Target, a helix-turn-helix transcriptional regulator from Thioalkalivibrio (possibly just one domain of it): MPDNVQDPVYLSERDIARRYGVHPKTPWYWLKSSDFPEPVRLGPRCTRWRLEDLQAWEARRAGGTE

Starting binder, an antibody Fv with heavy and light variable domains: VH: EVQLVESGGGLVQPGGSLRLSCAASGFIFSDENIHWVRQAPGKGLEWVAVVFPKNGKANYADSVKGRFTISADTSKNTAYLQMNSLRAEDTAVYYCSRDPFLHPFLLDYWGQGTLVTVSS VL: DIQMTQSPSSLSASVGDRVTITCRASQDDSIWSAWYQQKPGKAPKLLIYSADKLQSGVPSRFSGSRSGTDFTLTISSLQPEDFATYYCQQIDFSRVTSTFGQGTKVEIK

The two are predicted to dock like this:
């Protein structure tokens, strides 16, 4: 059953920077300038993005069928 | 080919108003951001404003806040700069420029500019 | 508020010289900076982005570097077409604003 259970994947601003090849502060600019997904606050000073939300956003930008 | 073309510059008296246009082509207008940068005669570059066509939000330099309004019309692929309460120090060549999505505030394409002269 | 101090304000150099222009930011909160070239009567042109990355179509004699809040543009062997004014730029991501240095005029002598 381990292959059928998935934990949510959360990305930091540094993880996003690596994923898209951008400056680590770029996600905060994209929040203000576009429909970039809102992060979730997991705790004090712990703000992250859900991978699922990033993937949906990527599909919308590619002009995909989502 | 990416092109940005400014228009609407001219001579205006202090306290007057003027509207500049920036017609864009060669890219998806709603995907990128449009800036205005000005240059007074013999002086350096001064950033003025940005508009985000995706959501219509904008931001301004302190020197123009409350007097200038930047906007975008995605149906016309055009950004505008509405300048009110003009002063002599607003005399400059006004450039529009594009900031590409992956490199925020990096102004990779520029128009040729339009001259605004504020004089009695 | 990020403030930029660019130096020198002007310089004269001979063809073939190595030219160095420096820009200092008032804060160490960004590694995102750019350099622009402006020739008389023309719009500015992006040369260097992300402190050290060369824009497409820009000759390899141009390079950029960063040390803390100090950013440097270098022209390794000055050419006659490099007569221009050069501007550095820095971004304040939290205020969503940008600031240019005051410019460096490079004269060929």
């Amino acid at each position: 059953m381990p292959d059928n259970v998935q934990d949510p994947v959360y990305l930091s601003e540094r993880d996003i920077a690596r994923r898209y090849g951008v400056h680590p502060k770029t996600p905060w600019y994209w929040l203000k300038s576009s429909d970039f997904p809102e992060p979730v606050r997991l705790g004090p000073r712990c703000t992250r993005w859900r991978l699922e939300d990033l993937q949906a956003w990527e599909a919308r930008r590619a002009g995909g069928t989502e | 080919e990416v092109q940005l073309v400014e228009s609407g510059g001219g001579l205006v008296q202090p306290g007057g108003s003027l509207r500049l246009s920036c017609a864009a082509s060669g890219f998806i207008f709603s995907d990128e951001n449009i800036h205005w940068v000005r240059q007074a005669p013999g002086k350096g570059l001064e950033w003025v404003a940005v508009v985000f066509p995706k959501n219509g939000k904008a931001n301004y330099a302190d020197s123009v806040k409350g007097r200038f309004t930047i906007s975008a019309d995605t149906s016309k692929n055009t950004a505008y700069l509405q300048m009110n309460s003009l002063r002599a120090e607003d005399t400059a060549v006004y450039y529009c420029s594009r900031d590409p999505f992956l490199h925020p505030f990096l102004l990779d394409y520029w128009g040729q500019g339009t001259l605004v002269t504020v004089s009695s | 508020d990020i403030q930029m101090t660019q130096s020198p304000s002007s310089l004269s150099a001979s063809v073939g010289d190595r030219v160095t222009i420096t820009c200092r930011a008032s804060q160490d909160d960004s590694i995102w900076s750019a350099w622009y070239q402006q020739k008389p009567g023309k719009a500015p042109k992006l040369l260097i982005y992300s402190a050290d990355k060369l824009q497409s179509g820009v000759p390899s004699r141009f390079s950029g570097s960063r040390s803390g809040t100090d950013f440097t543009l270098t022209i390794s062997s000055l050419q006659p077409e490099d007569f221009a004014t050069y501007y550095c730029q820095q971004i304040d991501f939290s205020r969503v604003t940008s600031t240019f240095g005051q410019g460096t005029k490079v004269e060929i002598k």

The site centred on a helical stretch of the target bearing Lys25, Thr26, Tyr29, Trp30, Lys32 and Ser33. It was flanked by loop residues Val22, His23 and Ser34, and by helical Trp57 and Arg61. Binder residues are marked heavy or light and numbered sequentially along each chain, without an antibody numbering scheme. Every structure and outcome below was computed, and none was confirmed by experiment. Each mutant was built on and compared with the parent sequence, meaning the best design up to that point.

## Mutant 1: heavy 105 and light 32

Heavy Phe105 was changed to Val, and light Trp32 to Tyr. The phenylalanine, in CDR-H3, had rested against target Tyr29, and the tryptophan, in CDR-L1, against target Val22 and His23. With these changes, the prediction ran, the binder might well hold the target more avidly, and the mutant became the parent sequence.

Heavy Val105 still reached Tyr29, while light Tyr32 stayed against His23 and hydrogen-bonded to its backbone. The pose also shifted: heavy Phe52 left target Tyr29 and Lys32 for Ser34 and Asp35, heavy Lys54 formed a salt bridge with Asp35, and heavy Asn33 lost its bond to Tyr29. The new polar pairings may explain the gain, but neither change was tested alone.

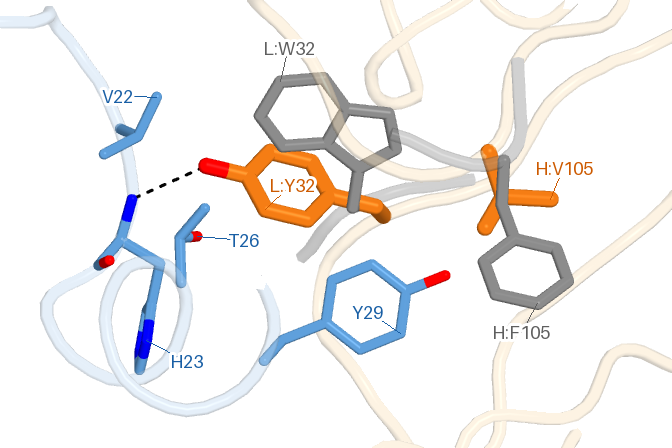
Light Trp32 to Tyr and heavy Phe105 to Val near target Val22, His23, Thr26 and Tyr29, with the old binder laid onto the new pose (old side chains gray, new ones orange, target residues blue). The close-ups each come from a single predicted structure, whose polar contacts are dashed; the text goes by what most predictions agree on, which may be fewer bonds.

## Mutant 2: heavy 33 and 102

Heavy Asn33 and heavy Leu102 were both changed to Val. The asparagine had hydrogen-bonded to the backbone of target Ser33, and the leucine had grazed target Val22 and Trp30. Much weaker binding was computed for this pair, so the parent sequence stayed.

The mutant could not be placed reliably on the target, leaving no new contacts to read. Valine's side chain cannot hydrogen-bond like asparagine's and has less reach than leucine's, so either loss could have mattered.

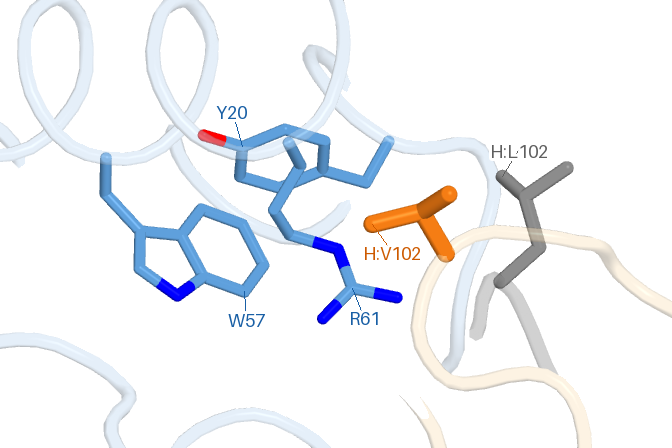
Heavy Leu102 to Val, laid onto the parent's pose, with target Tyr20, Trp57 and Arg61.

## Mutant 3: heavy 103

Heavy His103, in CDR-H3, was changed to Thr. The histidine had made no lasting contact with the target. On this prediction, the change would leave binding about the same, and it was not kept.

Threonine made no lasting contact either. Belonging to a binding loop evidently did not make this side chain part of the interface.

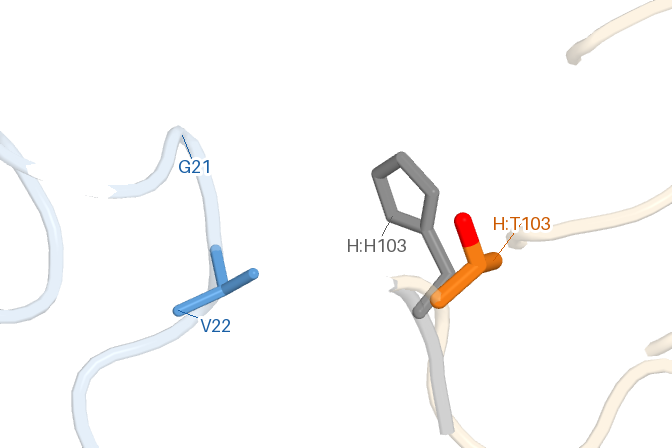
Heavy His103 to Thr, with target Gly21 and Val22.

## Mutant 4: heavy 31 and light 94

Heavy Asp31 was changed to Ser, and light Ser94 to Phe. The aspartate had hydrogen-bonded through its backbone to target Arg61, and the serine had only brushed target Lys32. The mutant's modelled affinity seemed about equal to that of the parent sequence, which was retained.

Heavy Ser31 kept the bond to Arg61, and light Phe94 used its own backbone to bond with Lys32. Main-chain bonds can survive very different side chains, which probably explains the tolerance.

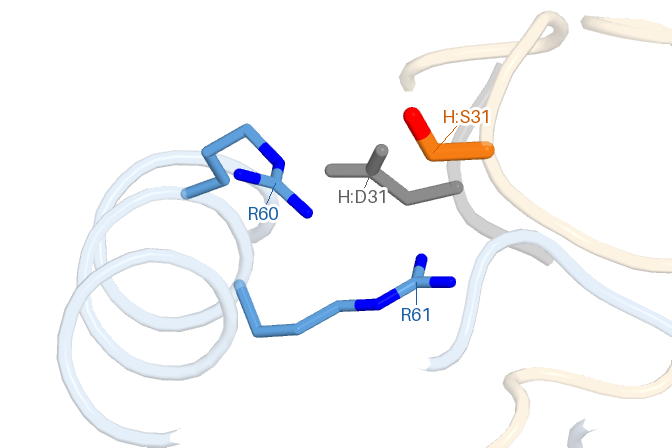
Heavy Asp31 to Ser, with target Arg60 and Arg61.

## Mutant 5: heavy 104 and light 96

Heavy Pro104 was changed to Ile, and light Val96 to Met. The proline had lain against target Thr26 and Tyr29, and the valine against Tyr29 and Lys32. With both changes, the binder was expected to hold the target less avidly, and neither was carried forward.

No trustworthy pose emerged. Removing proline may have loosened CDR-H3, or the longer methionine may have crowded target Tyr29, but the two possibilities could not be separated.

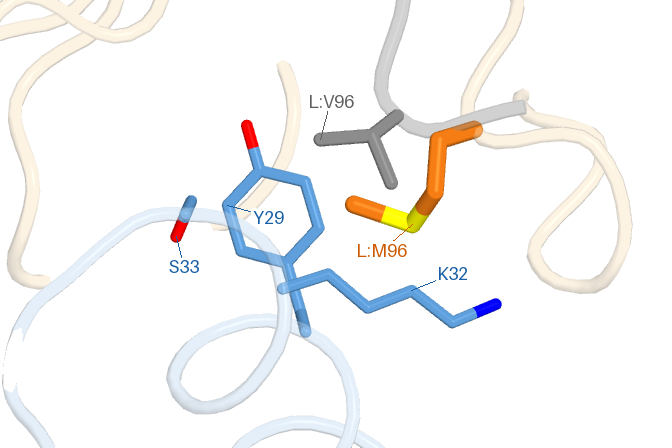
Light Val96 to Met, with target Tyr29, Lys32 and Ser33.

## Mutant 6: heavy 28

Heavy Ile28, in CDR-H1, was changed to Arg. The isoleucine had made glancing contact with Gly64 and Thr65 in the target's C-terminal tail. Tighter binding was computed, and this mutant became the parent sequence.

The arginine settled against Gly64, while heavy Asp31 came close to the like-charged target Asp35. These contacts alone hardly explained the gain. Plausibly, a long, positive side chain suited a tail offering exposed backbone carbonyls and the acidic Glu66.

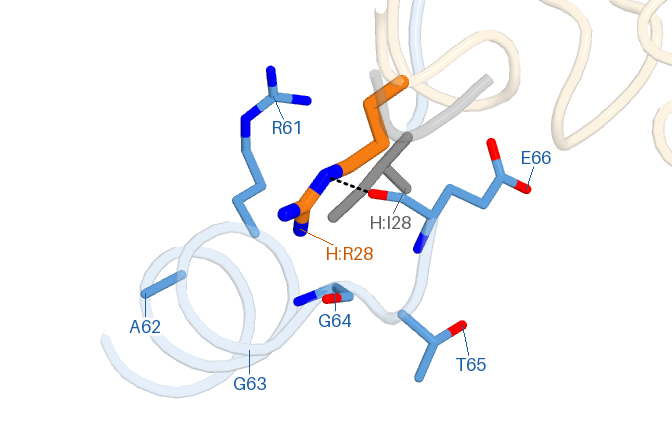
Heavy Ile28 to Arg, with target residues Arg61 through Glu66.

## Mutant 7: heavy 30 and 52

Heavy Ser30 was changed to Gly, and heavy Phe52 to Trp. The serine had no persistent target contact, while the phenylalanine, in CDR-H2, had covered target Ser34 and Asp35. According to the prediction, the pair would weaken binding, so the parent sequence stood.

Heavy Gly30 also stayed clear of the target. Heavy Trp52 touched Ser33 as well as Ser34 and Asp35, and heavy Asp31 was no longer close to Asp35. These apparent benefits did not account for the result. The larger ring may have fitted awkwardly, or glycine may have made CDR-H1 too flexible.

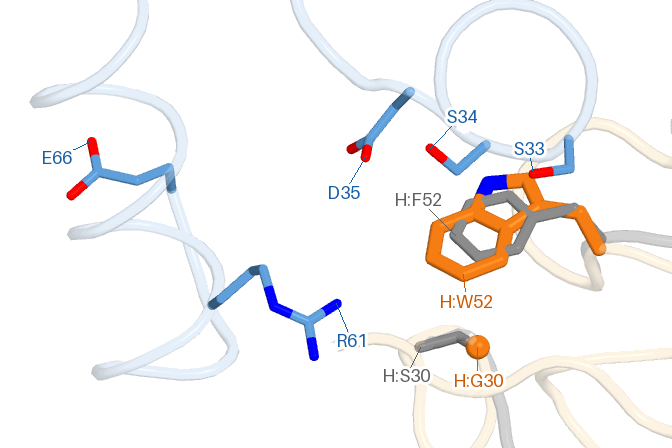
Heavy Phe52 to Trp and heavy Ser30 to Gly, with target Ser33, Ser34, Asp35, Arg61 and Glu66.

## Mutant 8: heavy 52

Heavy Phe52, the ring over target Ser34 and Asp35, was changed to Thr. The mutant's predicted affinity came out lower than that of the parent sequence, and phenylalanine was retained.

Threonine hydrogen-bonded to the backbone of target Ser33 and still met Ser34, but no longer reached Asp35. The new bond apparently could not replace the ring's broad surface. Taken with the tryptophan mutant, this suggested that phenylalanine was about the size the space allowed.

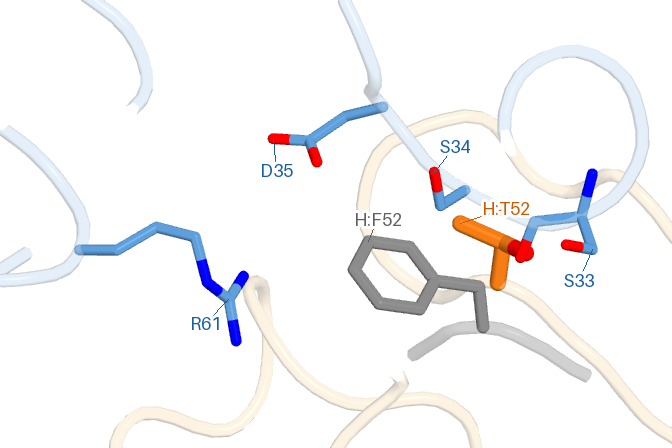
Heavy Phe52 to Thr, with target Ser33, Ser34, Asp35 and Arg61.

## Mutant 9: heavy 33 and light 93

Heavy Asn33 was changed to Tyr, and light Phe93 to Leu. In the current parent the asparagine only skimmed target Ser33, while the phenylalanine, in CDR-L3, leaned on target Lys25 and Tyr29. With these changes, the binder was predicted to hold the target far more avidly, and the mutant became the parent sequence.

Heavy Tyr33 spread across target Tyr29, Ser33 and Ser34 and hydrogen-bonded to Ser33. Light Leu93 kept the contacts of the ring it replaced. Heavy Lys57 came to rest on Ser33 and Ser34, heavy Asp31 was no longer near Asp35, and light Asp29 lost touch with Lys25. Tyrosine may have filled a gap while supplying a polar group, as the earlier valine could not, but the gain belonged to the two changes together.

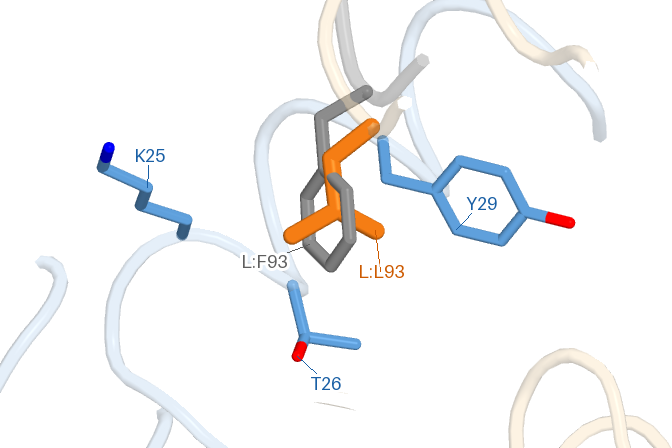
Light Phe93 to Leu, with target Lys25, Thr26 and Tyr29.

## Mutant 10: heavy 28 and 101

Heavy Arg28 was changed to Thr, and heavy Phe101 to Pro. The arginine had bonded to the backbone of target Arg61 and lain along Glu66. The phenylalanine, in CDR-H3, had nestled among target Trp30, Ser34, Trp57 and Arg61, its backbone hydrogen-bonded to Trp30. Far weaker binding was computed, and both changes were dropped.

The prediction gave no dependable pose. Proline lacks the aromatic ring and restricts the backbone, while threonine lacks arginine's reach and charge. Either could have removed an anchor.

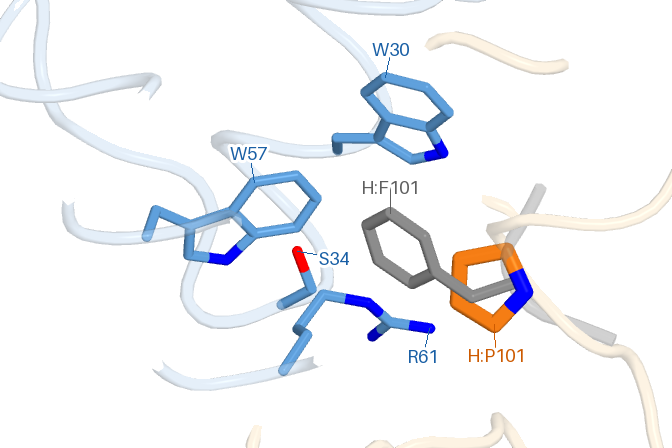
Heavy Phe101 to Pro, laid onto the parent's pose, with target Trp30, Ser34, Trp57 and Arg61.

## Mutant 11: heavy 55 and light 96

Heavy Asn55 was changed to Lys, and light Val96 to Ile. The asparagine, in CDR-H2, had bonded to the backbone of target Ser34, and the valine had sat against target Tyr29, Lys32 and Ser33. On this prediction, binding would be little different, so the parent sequence remained.

Light Ile96 kept the same neighbours, as might be expected of a similar branched side chain. Heavy Lys55 traded the hydrogen bond for contact with target Asp35. Heavy Arg28 gained a bond to the backbone of target Arg60, but heavy Tyr33 lost Ser34 and heavy Asp31 approached Asp35. Gains and losses may have cancelled.

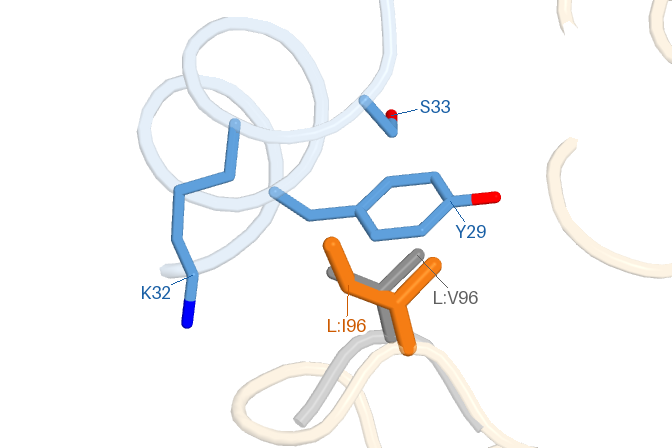
Light Val96 to Ile, with target Tyr29, Lys32 and Ser33.

## Mutant 12: heavy 55

Heavy Asn55, with its bond to the backbone of target Ser34, was changed to Lys alone. The computed affinity appeared to match that of the parent sequence, and the change was not adopted.

The lysine again lay against target Asp35 without forming a salt bridge, heavy Tyr33 lost Ser34, and heavy Asp31 neared Asp35. Heavy Lys54 already paired with that aspartate, so another positive charge perhaps had little to add. The result also implied that light Ile96 had been roughly neutral.

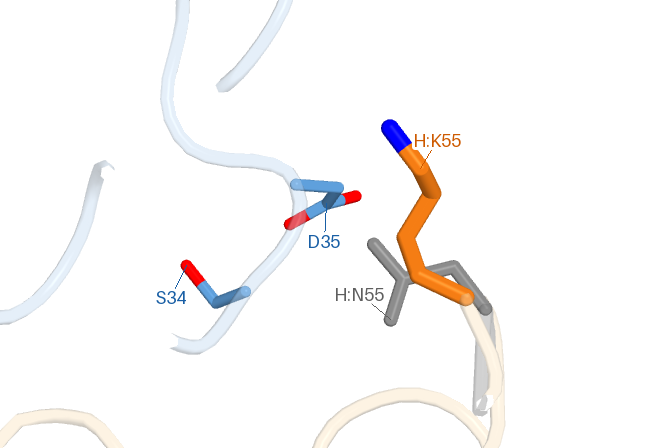
Heavy Asn55 to Lys, with target Ser34 and Asp35.

## Mutant 13: heavy 55 and 105

Heavy Asn55 was changed to Lys, and heavy Val105 to Met. The asparagine had bonded to the backbone of target Ser34, and the valine by now only grazed target Tyr29. With this pair, the binder was expected to hold the target much as before, and the parent sequence stayed.

Lysine once more met Asp35, and methionine came no further into contact with Tyr29 than valine had. Heavy position 105 seemed too peripheral for extra length to help.

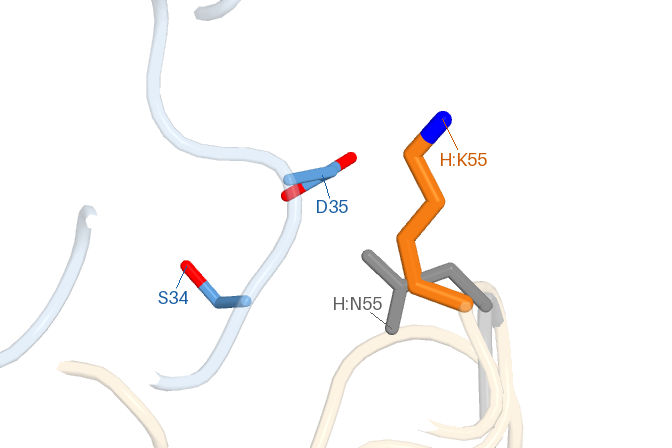
Heavy Asn55 to Lys, with target Ser34 and Asp35.

## Mutant 14: heavy 101 and light 96

Heavy Phe101 was changed to Val, and light Val96 to Ile. The phenylalanine had contacted target Trp30, Ser34, Trp57 and Arg61, with a backbone bond to Trp30, and the valine had touched Tyr29, Lys32 and Ser33. Much weaker binding was computed, and the mutant was set aside.

The binder took a different pose. Heavy Val101 lay against target Tyr29 and bonded through its backbone to Thr26, while light Ile96 lost Ser33. Since that isoleucine had been tolerated earlier, the missing ring was the likely cause. Valine was probably too small to span the target's two tryptophans.

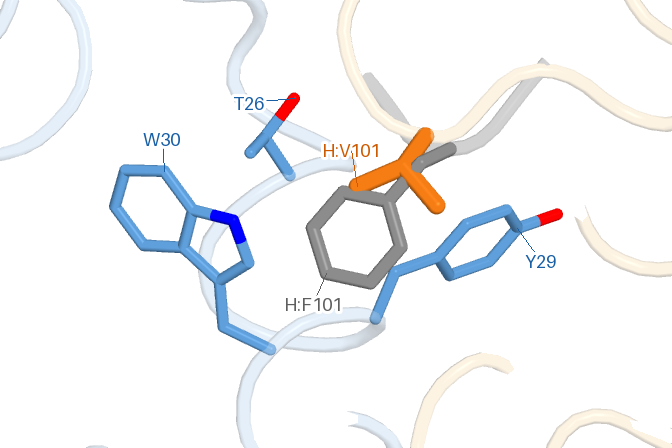
Heavy Phe101 to Val, with the old binder laid onto the new pose beside target Thr26, Tyr29 and Trp30.

## Mutant 15: heavy 54 and 55

Heavy Lys54 was changed to Asn, and heavy Asn55 to Ser. The lysine had formed the salt bridge with target Asp35, and the asparagine had bonded to the backbone of Ser34. By this prediction, binding would be essentially unchanged, and the parent sequence was kept.

Heavy Asn54 hydrogen-bonded to Asp35, heavy Ser55 touched Ser34 and Asp35, and heavy Asp31 drew near Asp35. A neutral polar partner could apparently stand in for the salt bridge.

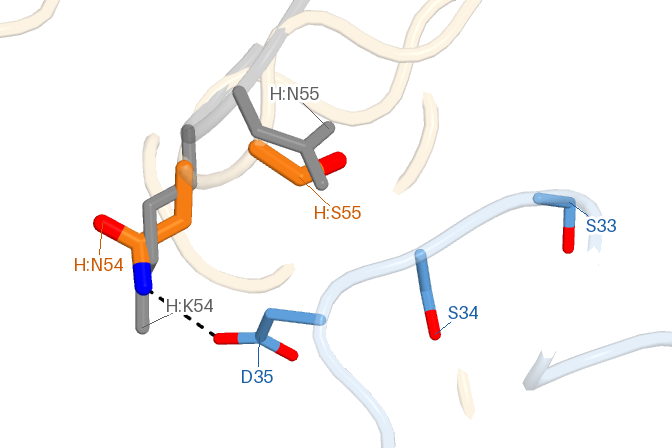
Heavy Lys54 to Asn and heavy Asn55 to Ser, with target Ser33, Ser34 and Asp35.

The best design overall was mutant 9, which carried heavy Ile28 to Arg, Asn33 to Tyr and Phe105 to Val, with light Trp32 to Tyr and Phe93 to Leu. Its interface was modelled with confidence, and its predicted binding was far stronger than that of the starting binder.

Final sequence: VH: EVQLVESGGGLVQPGGSLRLSCAASGFRFSDEYIHWVRQAPGKGLEWVAVVFPKNGKANYADSVKGRFTISADTSKNTAYLQMNSLRAEDTAVYYCSRDPFLHPVLLDYWGQGTLVTVSS VL: DIQMTQSPSSLSASVGDRVTITCRASQDDSIYSAWYQQKPGKAPKLLIYSADKLQSGVPSRFSGSRSGTDFTLTISSLQPEDFATYYCQQIDLSRVTSTFGQGTKVEIK

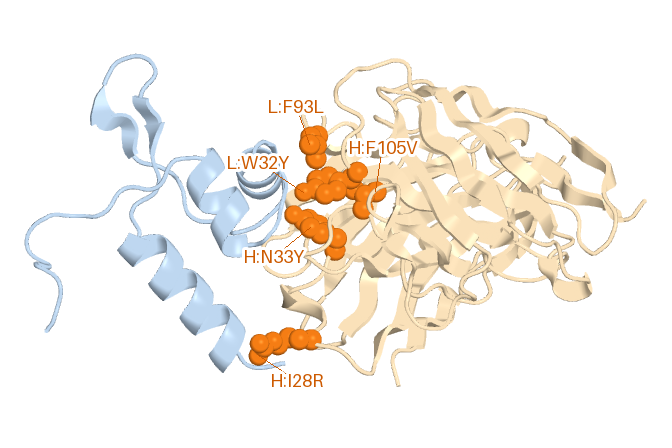
The whole final complex, with the target pale blue, the binder pale orange and the side chains that differ from the start as orange spheres.

For this target, the predictions favored an aromatic anchor at heavy 101, set among target Trp30, Trp57 and Arg61, and phenylalanine at heavy 52 over target Ser34 and Asp35. They favored a long, positive side chain at heavy 28 beside the target's tail. Tyrosines, offering both a ring and a hydrogen bond, suited heavy 33 by target Ser33 and light 32 by target His23 and Thr26, though each arrived with a second change. Modest hydrophobic residues at light 93 and 96 covered target Tyr29.

Heavy 31, 54, 55, 103 and 105 and light 94 tolerated the substitutions tried, with no predicted gain over the parent sequence. The predictions argued most clearly against shrinking the ring at heavy 101 or 52. From paired changes only, they also cautioned against tryptophan at heavy 52 with glycine at heavy 30, valines at heavy 33 and 102, and replacing heavy Pro104 while placing methionine at light 96.